Biochemist: A tyrosine sits among leucines on a helical face of FlaF, a flagellar biosynthesis regulatory protein from Hyphomicrobiales. That face is our target, and the binder is a nanobody.

The target sequence: MRSAAQAYKNVSRQTSSPRELEASLLLQAAARLQAVQENWDSDNGARAKLDDALLYNRKLWSVFVGDMADASHPMPRELRQNFLNIGLFVMNHTVTVMSNPQPERLGSLININREIAAGLLGRA

The starting nanobody: QVQLQESGGGLVQPGGSLRLSCTASESKAFVYLMGWYRQISGKERELVARINIGDGSADYSDSVKGRFTITRDNTKNTVYLQMNSLKRGDTAVYYCNAEALGRGRELDIWGQGTQVTVSS

Folding the sequences together gives this model.
């Protein structure tokens, strides 16, 4: 018998709206960053885990930025611009954290992802 | 566009081992799930194994549990399928699959397939 976690994952993968997929990926990226933040004082592999989580989140946001920069995107221009500004902050802040890692610097990235995911799901 | 480069198939005797690899090309799409399906001659394509790129969790079909292991190397955008204790019933074309988010769309990408033949 499959584990409950595996069974849930299989069911949720069947078909998702793009907003639900985008929200789940944002929350997964936030969870990875939070795990790094919570386990900061571990010396073994901590820097590699931080870099991996940061680059994963940056790659996700690069897709969102590319999507919102497309003039054919159906979202209203003002909302697209707000999304692009957030993405620019994420890109720049990621570089800052990689250059000078401190656990409290992850907080804004985690919060941004959670707030955007809530908005995509209609919960904000 | 994401393209998948597969390798590692071939001919092996029962009880033997093979390792398949699949590398996703650099792209503007965000790959979040990768895995392997197989098509046994005369049958529908079926899941073998898949792995979540973000957290490394993996799913296996019951027929391969305990014999096959999927792993990832995110620095190389590559997943590996270690196939141990191979049986004649594992003979199939093995297809790498990736699911990605690309510009607000879900993308379902397939490799060209790699033949695995288990025969004495």
């Amino acid at each position: 018998m499959r584990s409950a976690a595996q069974a849930y994952k299989n069911v949720s993968r069947q078909t998702s709206s793009p907003r639900e997929l985008e929200a789940s990926l944002l929350l997964q990226a936030a969870a990875r960053l939070q795990a790094v933040q919570e386990n900061w004082d571990s010396d073994n592999g901590a820097r590699a885990k931080l870099d991996d989580a940061l680059l994963y989140n940056r790659k996700l946001w690069s897709v969102f930025v590319g999507d919102m920069a497309d003039a054919s995107h159906p979202m209203p221009r003002e909302l697209r611009q707000n999304f692009l500004n957030i993405g620019l902050f994420v890109m720049n802040h990621t570089v800052t954290v990689m250059s000078n890692p401190q656990p409290e610097r992850l907080g804004s990235l985690i919060n941004i992802n959670r707030e955007i995911a809530a908005g995509l799901l209609g919960r904000a | 566009q994401v393209q998948l480069q597969e390798s590692g198939g071939g001919l092996v005797q029962p009880g033997g081992s093979l390792r398949l690899s699949c590398t996703a090309s650099e792209s503007k799409a965000f790959v979040y799930l990768m895995g392997w399906y197989r098509q046994i001659s005369g049958k529908e394509r079926e899941l073998v194994a898949r792995i979540n790129i973000g957290d490394g969790s993996a799913d296996y079909s019951d027929s391969v549990k305990g014999r096959f292991t999927i792993t990832r190397d995110n620095t190389k955008n590559t997943v590996y399928l270690q196939m141990n204790s191979l049986k004649r019933g594992d003979t199939a074309v093995y297809y790498c699959n990736a699911e990605a988010l690309g510009r607000g769309r879900e993308l379902d990408i397939w490799g060209q397939g790699t033949q695995v033949t288990v025969s004495s």

Structural biologist: The structures and binding outcomes here all come from computation, not measurement. Numbering runs sequentially along each chain, with no antibody scheme. Each design is compared with the parent, the best design so far.

Biochemist: Take G54I, in CDR2. The binder's Gly54 hydrogen-bonds through its backbone to the target's Arg32. What does isoleucine do?

Structural biologist: It is expected to reduce affinity, so the parent stays. The nanobody can no longer be placed reliably. A branched, nonpolar side chain may fit badly beside the target's Arg32 and Gln28.

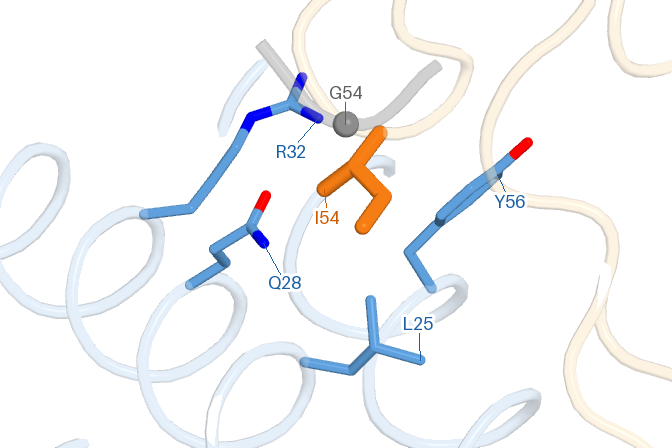
G54I, with the old residue in gray, the new in orange, and target residues Leu25, Gln28, Arg32 and Tyr56 in blue. In every panel, a dashed line is a polar contact in that particular model; the discussion ignores those that don't recur across predictions.

Biochemist: In CDR1, the binder's Tyr32 rests against the target's Leu21 and Leu25. How does Y32L fare?

Structural biologist: Predicted affinity is lower, and the binding orientation becomes uncertain. Leucine is hydrophobic, but it probably cannot cover both target leucines as a broad ring does. We keep the tyrosine.

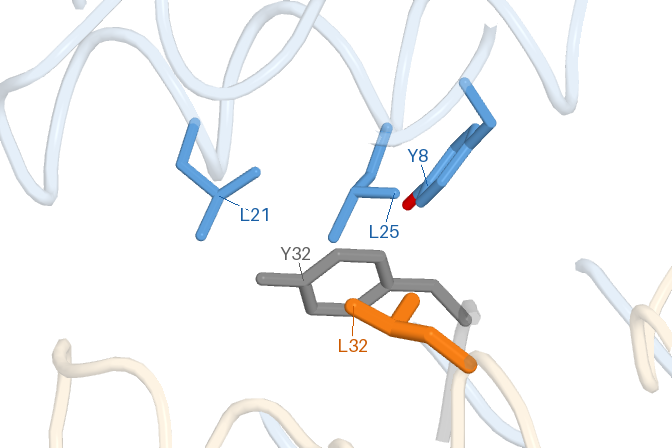
Y32L beside the target's Tyr8, Leu21 and Leu25.

Biochemist: And F30V? The binder's Phe30, also in CDR1, contacts the target's Leu25, Tyr56, Lys59 and Leu60.

Structural biologist: That design is expected to be a weaker binder and is dropped. No dependable complex emerges. Valine is short and branches next to the backbone, so it may not reach into this largely hydrophobic patch.

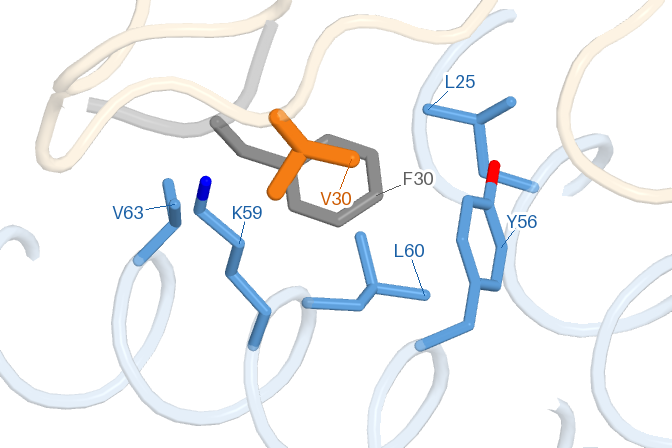
F30V with the target's Leu25, Tyr56, Lys59, Leu60 and Val63.

Biochemist: In CDR3, the binder's Arg103 lies against the target's Gly66 and hydrogen-bonds to its backbone. What about R103Y?

Structural biologist: The swap is expected to reduce affinity, so arginine stays. The variant's placement is doubtful. A flexible, positive side chain plausibly suits the nearby target Asp67 and Asp70 better than a rigid ring does.

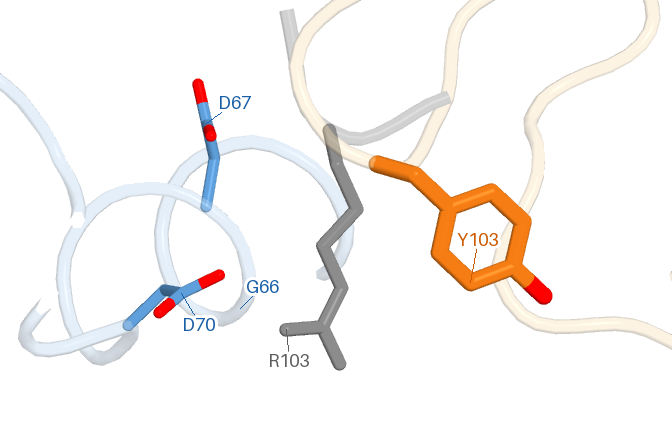
R103Y, overlaid on the parent's pose, near the target's Gly66, Asp67 and Asp70.

Biochemist: D59E lengthens an acidic side chain in CDR2. The binder's Asp59 only grazes the target's Gln6 and Asn10.

Structural biologist: Predicted affinity is higher, and this becomes the parent. Yet the binder's Glu59 makes no consistent contact with the target, so the contacts don't explain the gain.

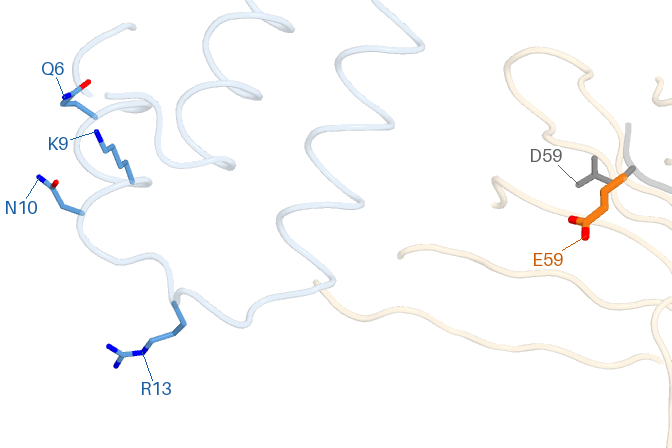
D59E near the target's Gln6, Lys9, Asn10 and Arg13.

Biochemist: The binder's Ala29, in CDR1, just brushes the target's Lys59 and Val63. What happens with A29R?

Structural biologist: It is expected to be a much weaker binder, and we keep alanine. The model finds no convincing way to seat it. Arginine may crowd the helix while bringing positive charge close to the target's Lys59.

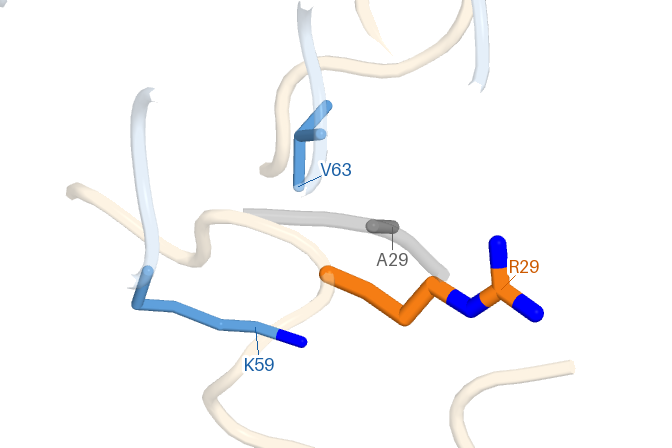
A29R, overlaid on the parent's pose, beside the target's Lys59 and Val63.

Biochemist: E106R reverses a charge in CDR3, where the binder's Glu106 leans on the target's Leu21.

Structural biologist: This is expected to enhance affinity, and it carries forward. Arginine keeps the contact with that leucine, and elsewhere the binder's framework Asn74 gains a hydrogen bond to the target's Asp52. A positive charge might sit better near the target's Glu22, though no salt bridge appears.

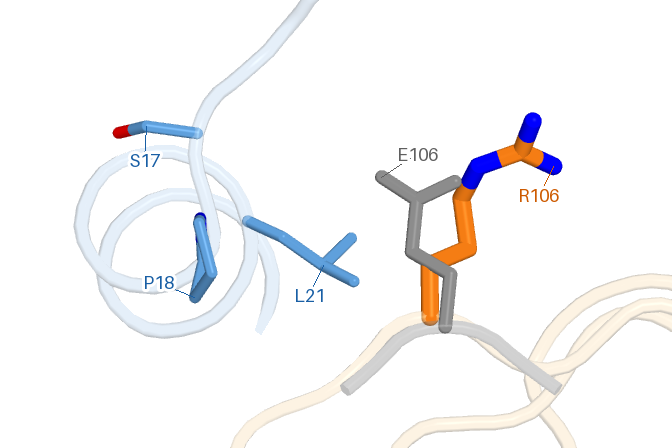
E106R with the target's Ser17, Pro18 and Leu21.

Biochemist: What about G54N on this parent? The binder's Gly54 still has its backbone hydrogen bond to the target's Arg32.

Structural biologist: Predicted affinity is lower, so glycine stays. Asparagine keeps that bond, adds another to the target's Arg32, and nestles against both it and the target's Tyr56. But the binder's Asn74 loses its bond to the target's Asp52. The local gains may come at the expense of the wider fit.

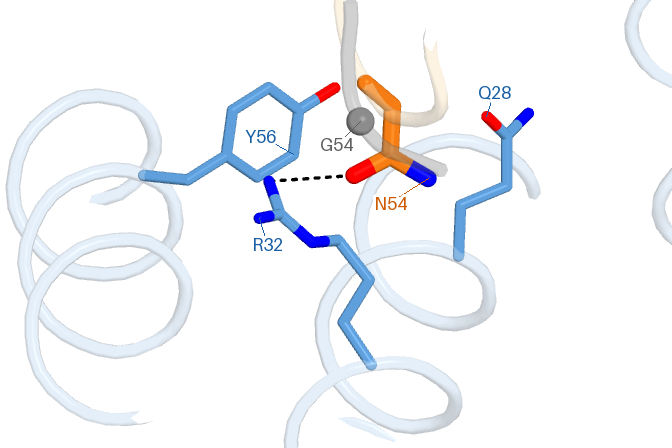
G54N with the target's Gln28, Arg32 and Tyr56.

Biochemist: L33V shortens the binder's Leu33, a CDR1 residue with no lasting target contact.

Structural biologist: Predicted affinity is essentially unchanged, and the parent stands. Valine makes no regular contact either, which probably explains the indifference.

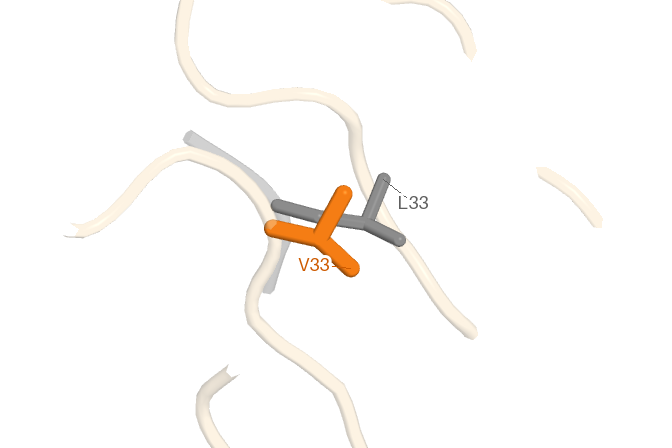
L33V, with no target residue close enough to be drawn.

Biochemist: The binder's Arg106 lies against the target's Leu21. How does R106L compare?

Structural biologist: Predicted affinity is far lower, so arginine is retained. The docking becomes unreliable. Glutamate and arginine can both lay their carbon chains on the target leucine while offering a charged tip to water. Perhaps this spot is too exposed for a wholly nonpolar residue.

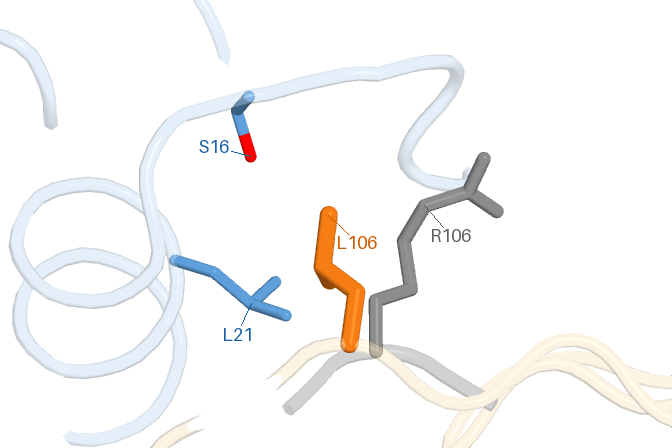
R106L near the target's Ser16 and Leu21.

Biochemist: Now F30L. In this parent, the binder's Phe30 touches the target's Leu25, Tyr56, Lys59, Leu60 and Val63.

Structural biologist: The design is expected to be a stronger binder and becomes the parent. Leucine keeps only the target's Tyr56, Lys59 and Leu60, and the nanobody shifts. The binder's Leu101 picks up the target's Val63, while the binder's Arg103 loses a backbone hydrogen bond to the target's Asp67. Leucine may offer the reach valine lacks, with less bulk than phenylalanine, letting the loops settle differently.

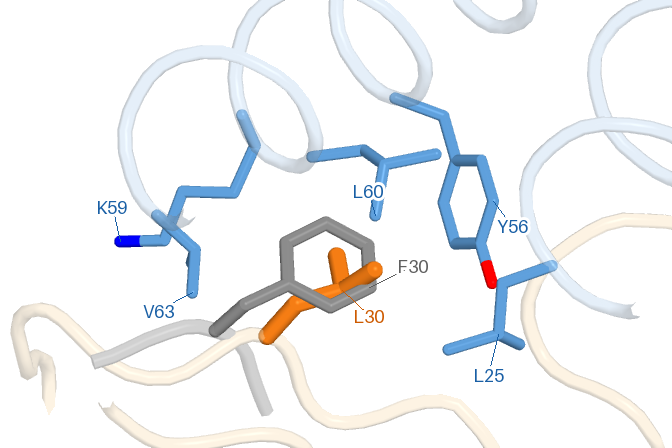
F30L among the target's Leu25, Tyr56, Lys59, Leu60 and Val63.

Biochemist: And G54N with Leu30 in the binder? Its Gly54 again bonds through the backbone to the target's Arg32.

Structural biologist: Here the swap is expected to enhance affinity, and it is kept. Asparagine holds that bond, lies against the target's Arg32 and Tyr56, and hydrogen-bonds to the backbone of the target's Gln28. The binder's Arg103 and Gly104 both gain backbone hydrogen bonds to the target's Asp67, and its Asn74 keeps hold of the target's Asp52.

Only F30L separates this from the earlier G54N design. The shifted pose probably makes room for an amide, which, unlike isoleucine's side chain, can hydrogen-bond.

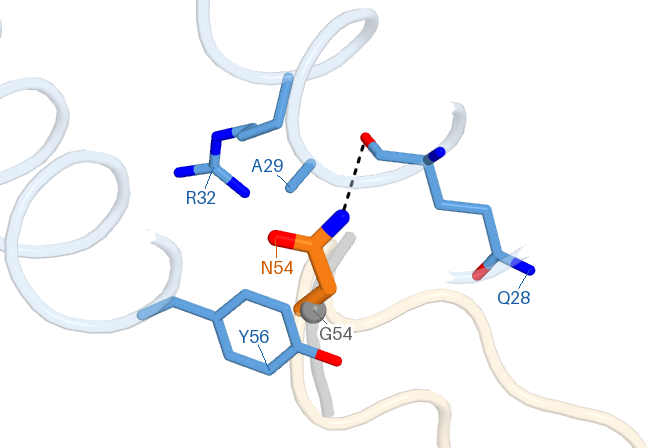
G54N with the target's Gln28, Ala29, Arg32 and Tyr56.

Biochemist: Next door in CDR2, the binder's Ile53 sits against the target's Tyr56. What does I53H do?

Structural biologist: Predicted affinity is lower, and isoleucine stays. Histidine gives up the tyrosine contact and makes a backbone hydrogen bond to the target's Arg32. The binder's Asn54 now presses on the target's Gln28 instead of Arg32. Two hydrogen bonds also go: binder Ser27 to target Lys59, and binder Asn74 to target Asp52. Losing a nonpolar contact on the ring seems to unsettle the surrounding fit.

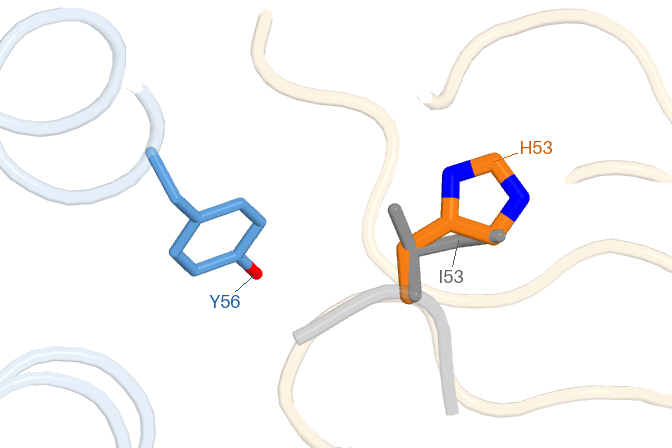
I53H beside the target's Tyr56.

Biochemist: And I53S, with a small polar residue replacing that isoleucine against the target's Tyr56?

Structural biologist: It too is expected to be a weaker binder and is set aside. Serine only skims the target's Arg32 and Tyr56. The target's Lys59 gains a salt bridge with the binder's Glu26 but loses its bond to the backbone of the binder's Ser27. Both replacements suggest that the tyrosine wants a hydrophobic partner.

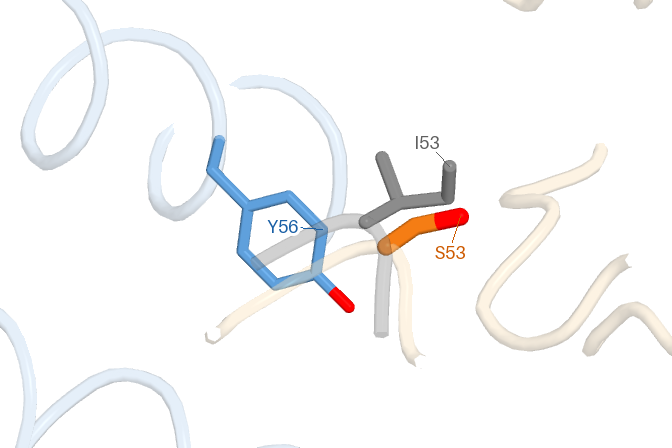
I53S beside the target's Tyr56.

Biochemist: The binder's Asp55, in the same loop, makes only glancing contact with the target's Arg32. How about D55P?

Structural biologist: That is expected to reduce affinity, so aspartate remains. Proline does rest against the arginine, but the binder's Asn52 loses its hydrogen bond to the target's Gln28. Proline restricts the backbone and may distort the loop, and it also removes a negative charge near the arginine.

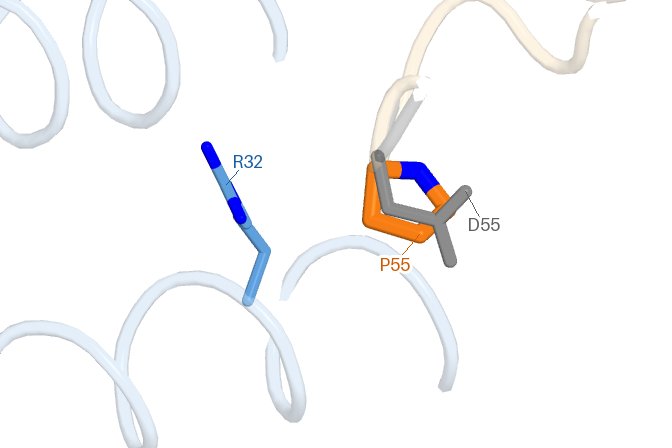
D55P next to the target's Arg32.

Biochemist: Which design comes out best overall?

Structural biologist: The one combining D59E, E106R, F30L and G54N. It is expected to be a far stronger binder than the starting nanobody, and its interface is modelled with confidence.

Its sequence: QVQLQESGGGLVQPGGSLRLSCTASESKALVYLMGWYRQISGKERELVARININDGSAEYSDSVKGRFTITRDNTKNTVYLQMNSLKRGDTAVYYCNAEALGRGRRLDIWGQGTQVTVSS

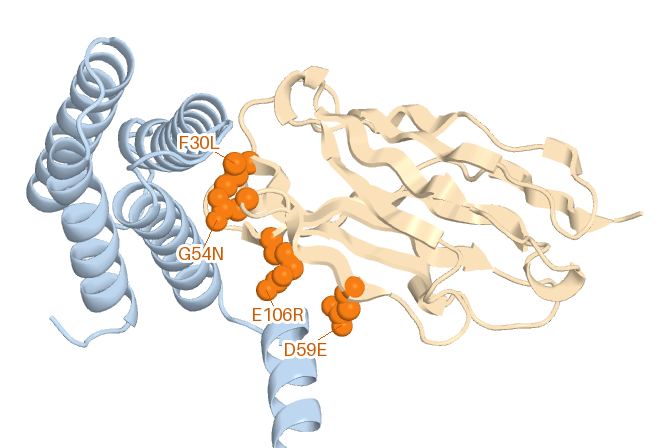
The whole final complex, with the target in pale blue, the binder in pale orange, and side chains that differ from the start as orange spheres.

Biochemist: So what does this target want from a binder?

Structural biologist: The predictions favor a hydrophobic center with side chains of the appropriate size. The binder's Leu30 and Ile53 meet the target's Tyr56, and its Tyr32 and Leu101 cover the target's Leu21, Leu25 and Val63 between them. Binder position 30 does best with a mid-sized leucine, 32 with its aromatic ring, and 53 with a nonpolar residue.

Around that center, they favor hydrogen bonding. The binder's Asn52 and Asn54 engage the target's Gln28 and Arg32, although Asn54 helps only once Leu30 is present. The binder's Ser27 holds the target's Lys59, and its Arg103 and Gly104 hold the target's Asp67. Its framework Arg72 and Asn74 meet the target's Asp52, though Arg72 also sits close to the like-charged target Arg32. Arginine is preferred at binder positions 103 and 106, and glutamate at 59 for reasons that remain unclear.

On the binder, they argue against arginine at 29, valine at 30, polar residues at 53, isoleucine at 54, proline at 55 and leucine at 106. Extra local contacts can accompany lower predicted affinity, so judge each swap by the whole interface and the parent it is made on.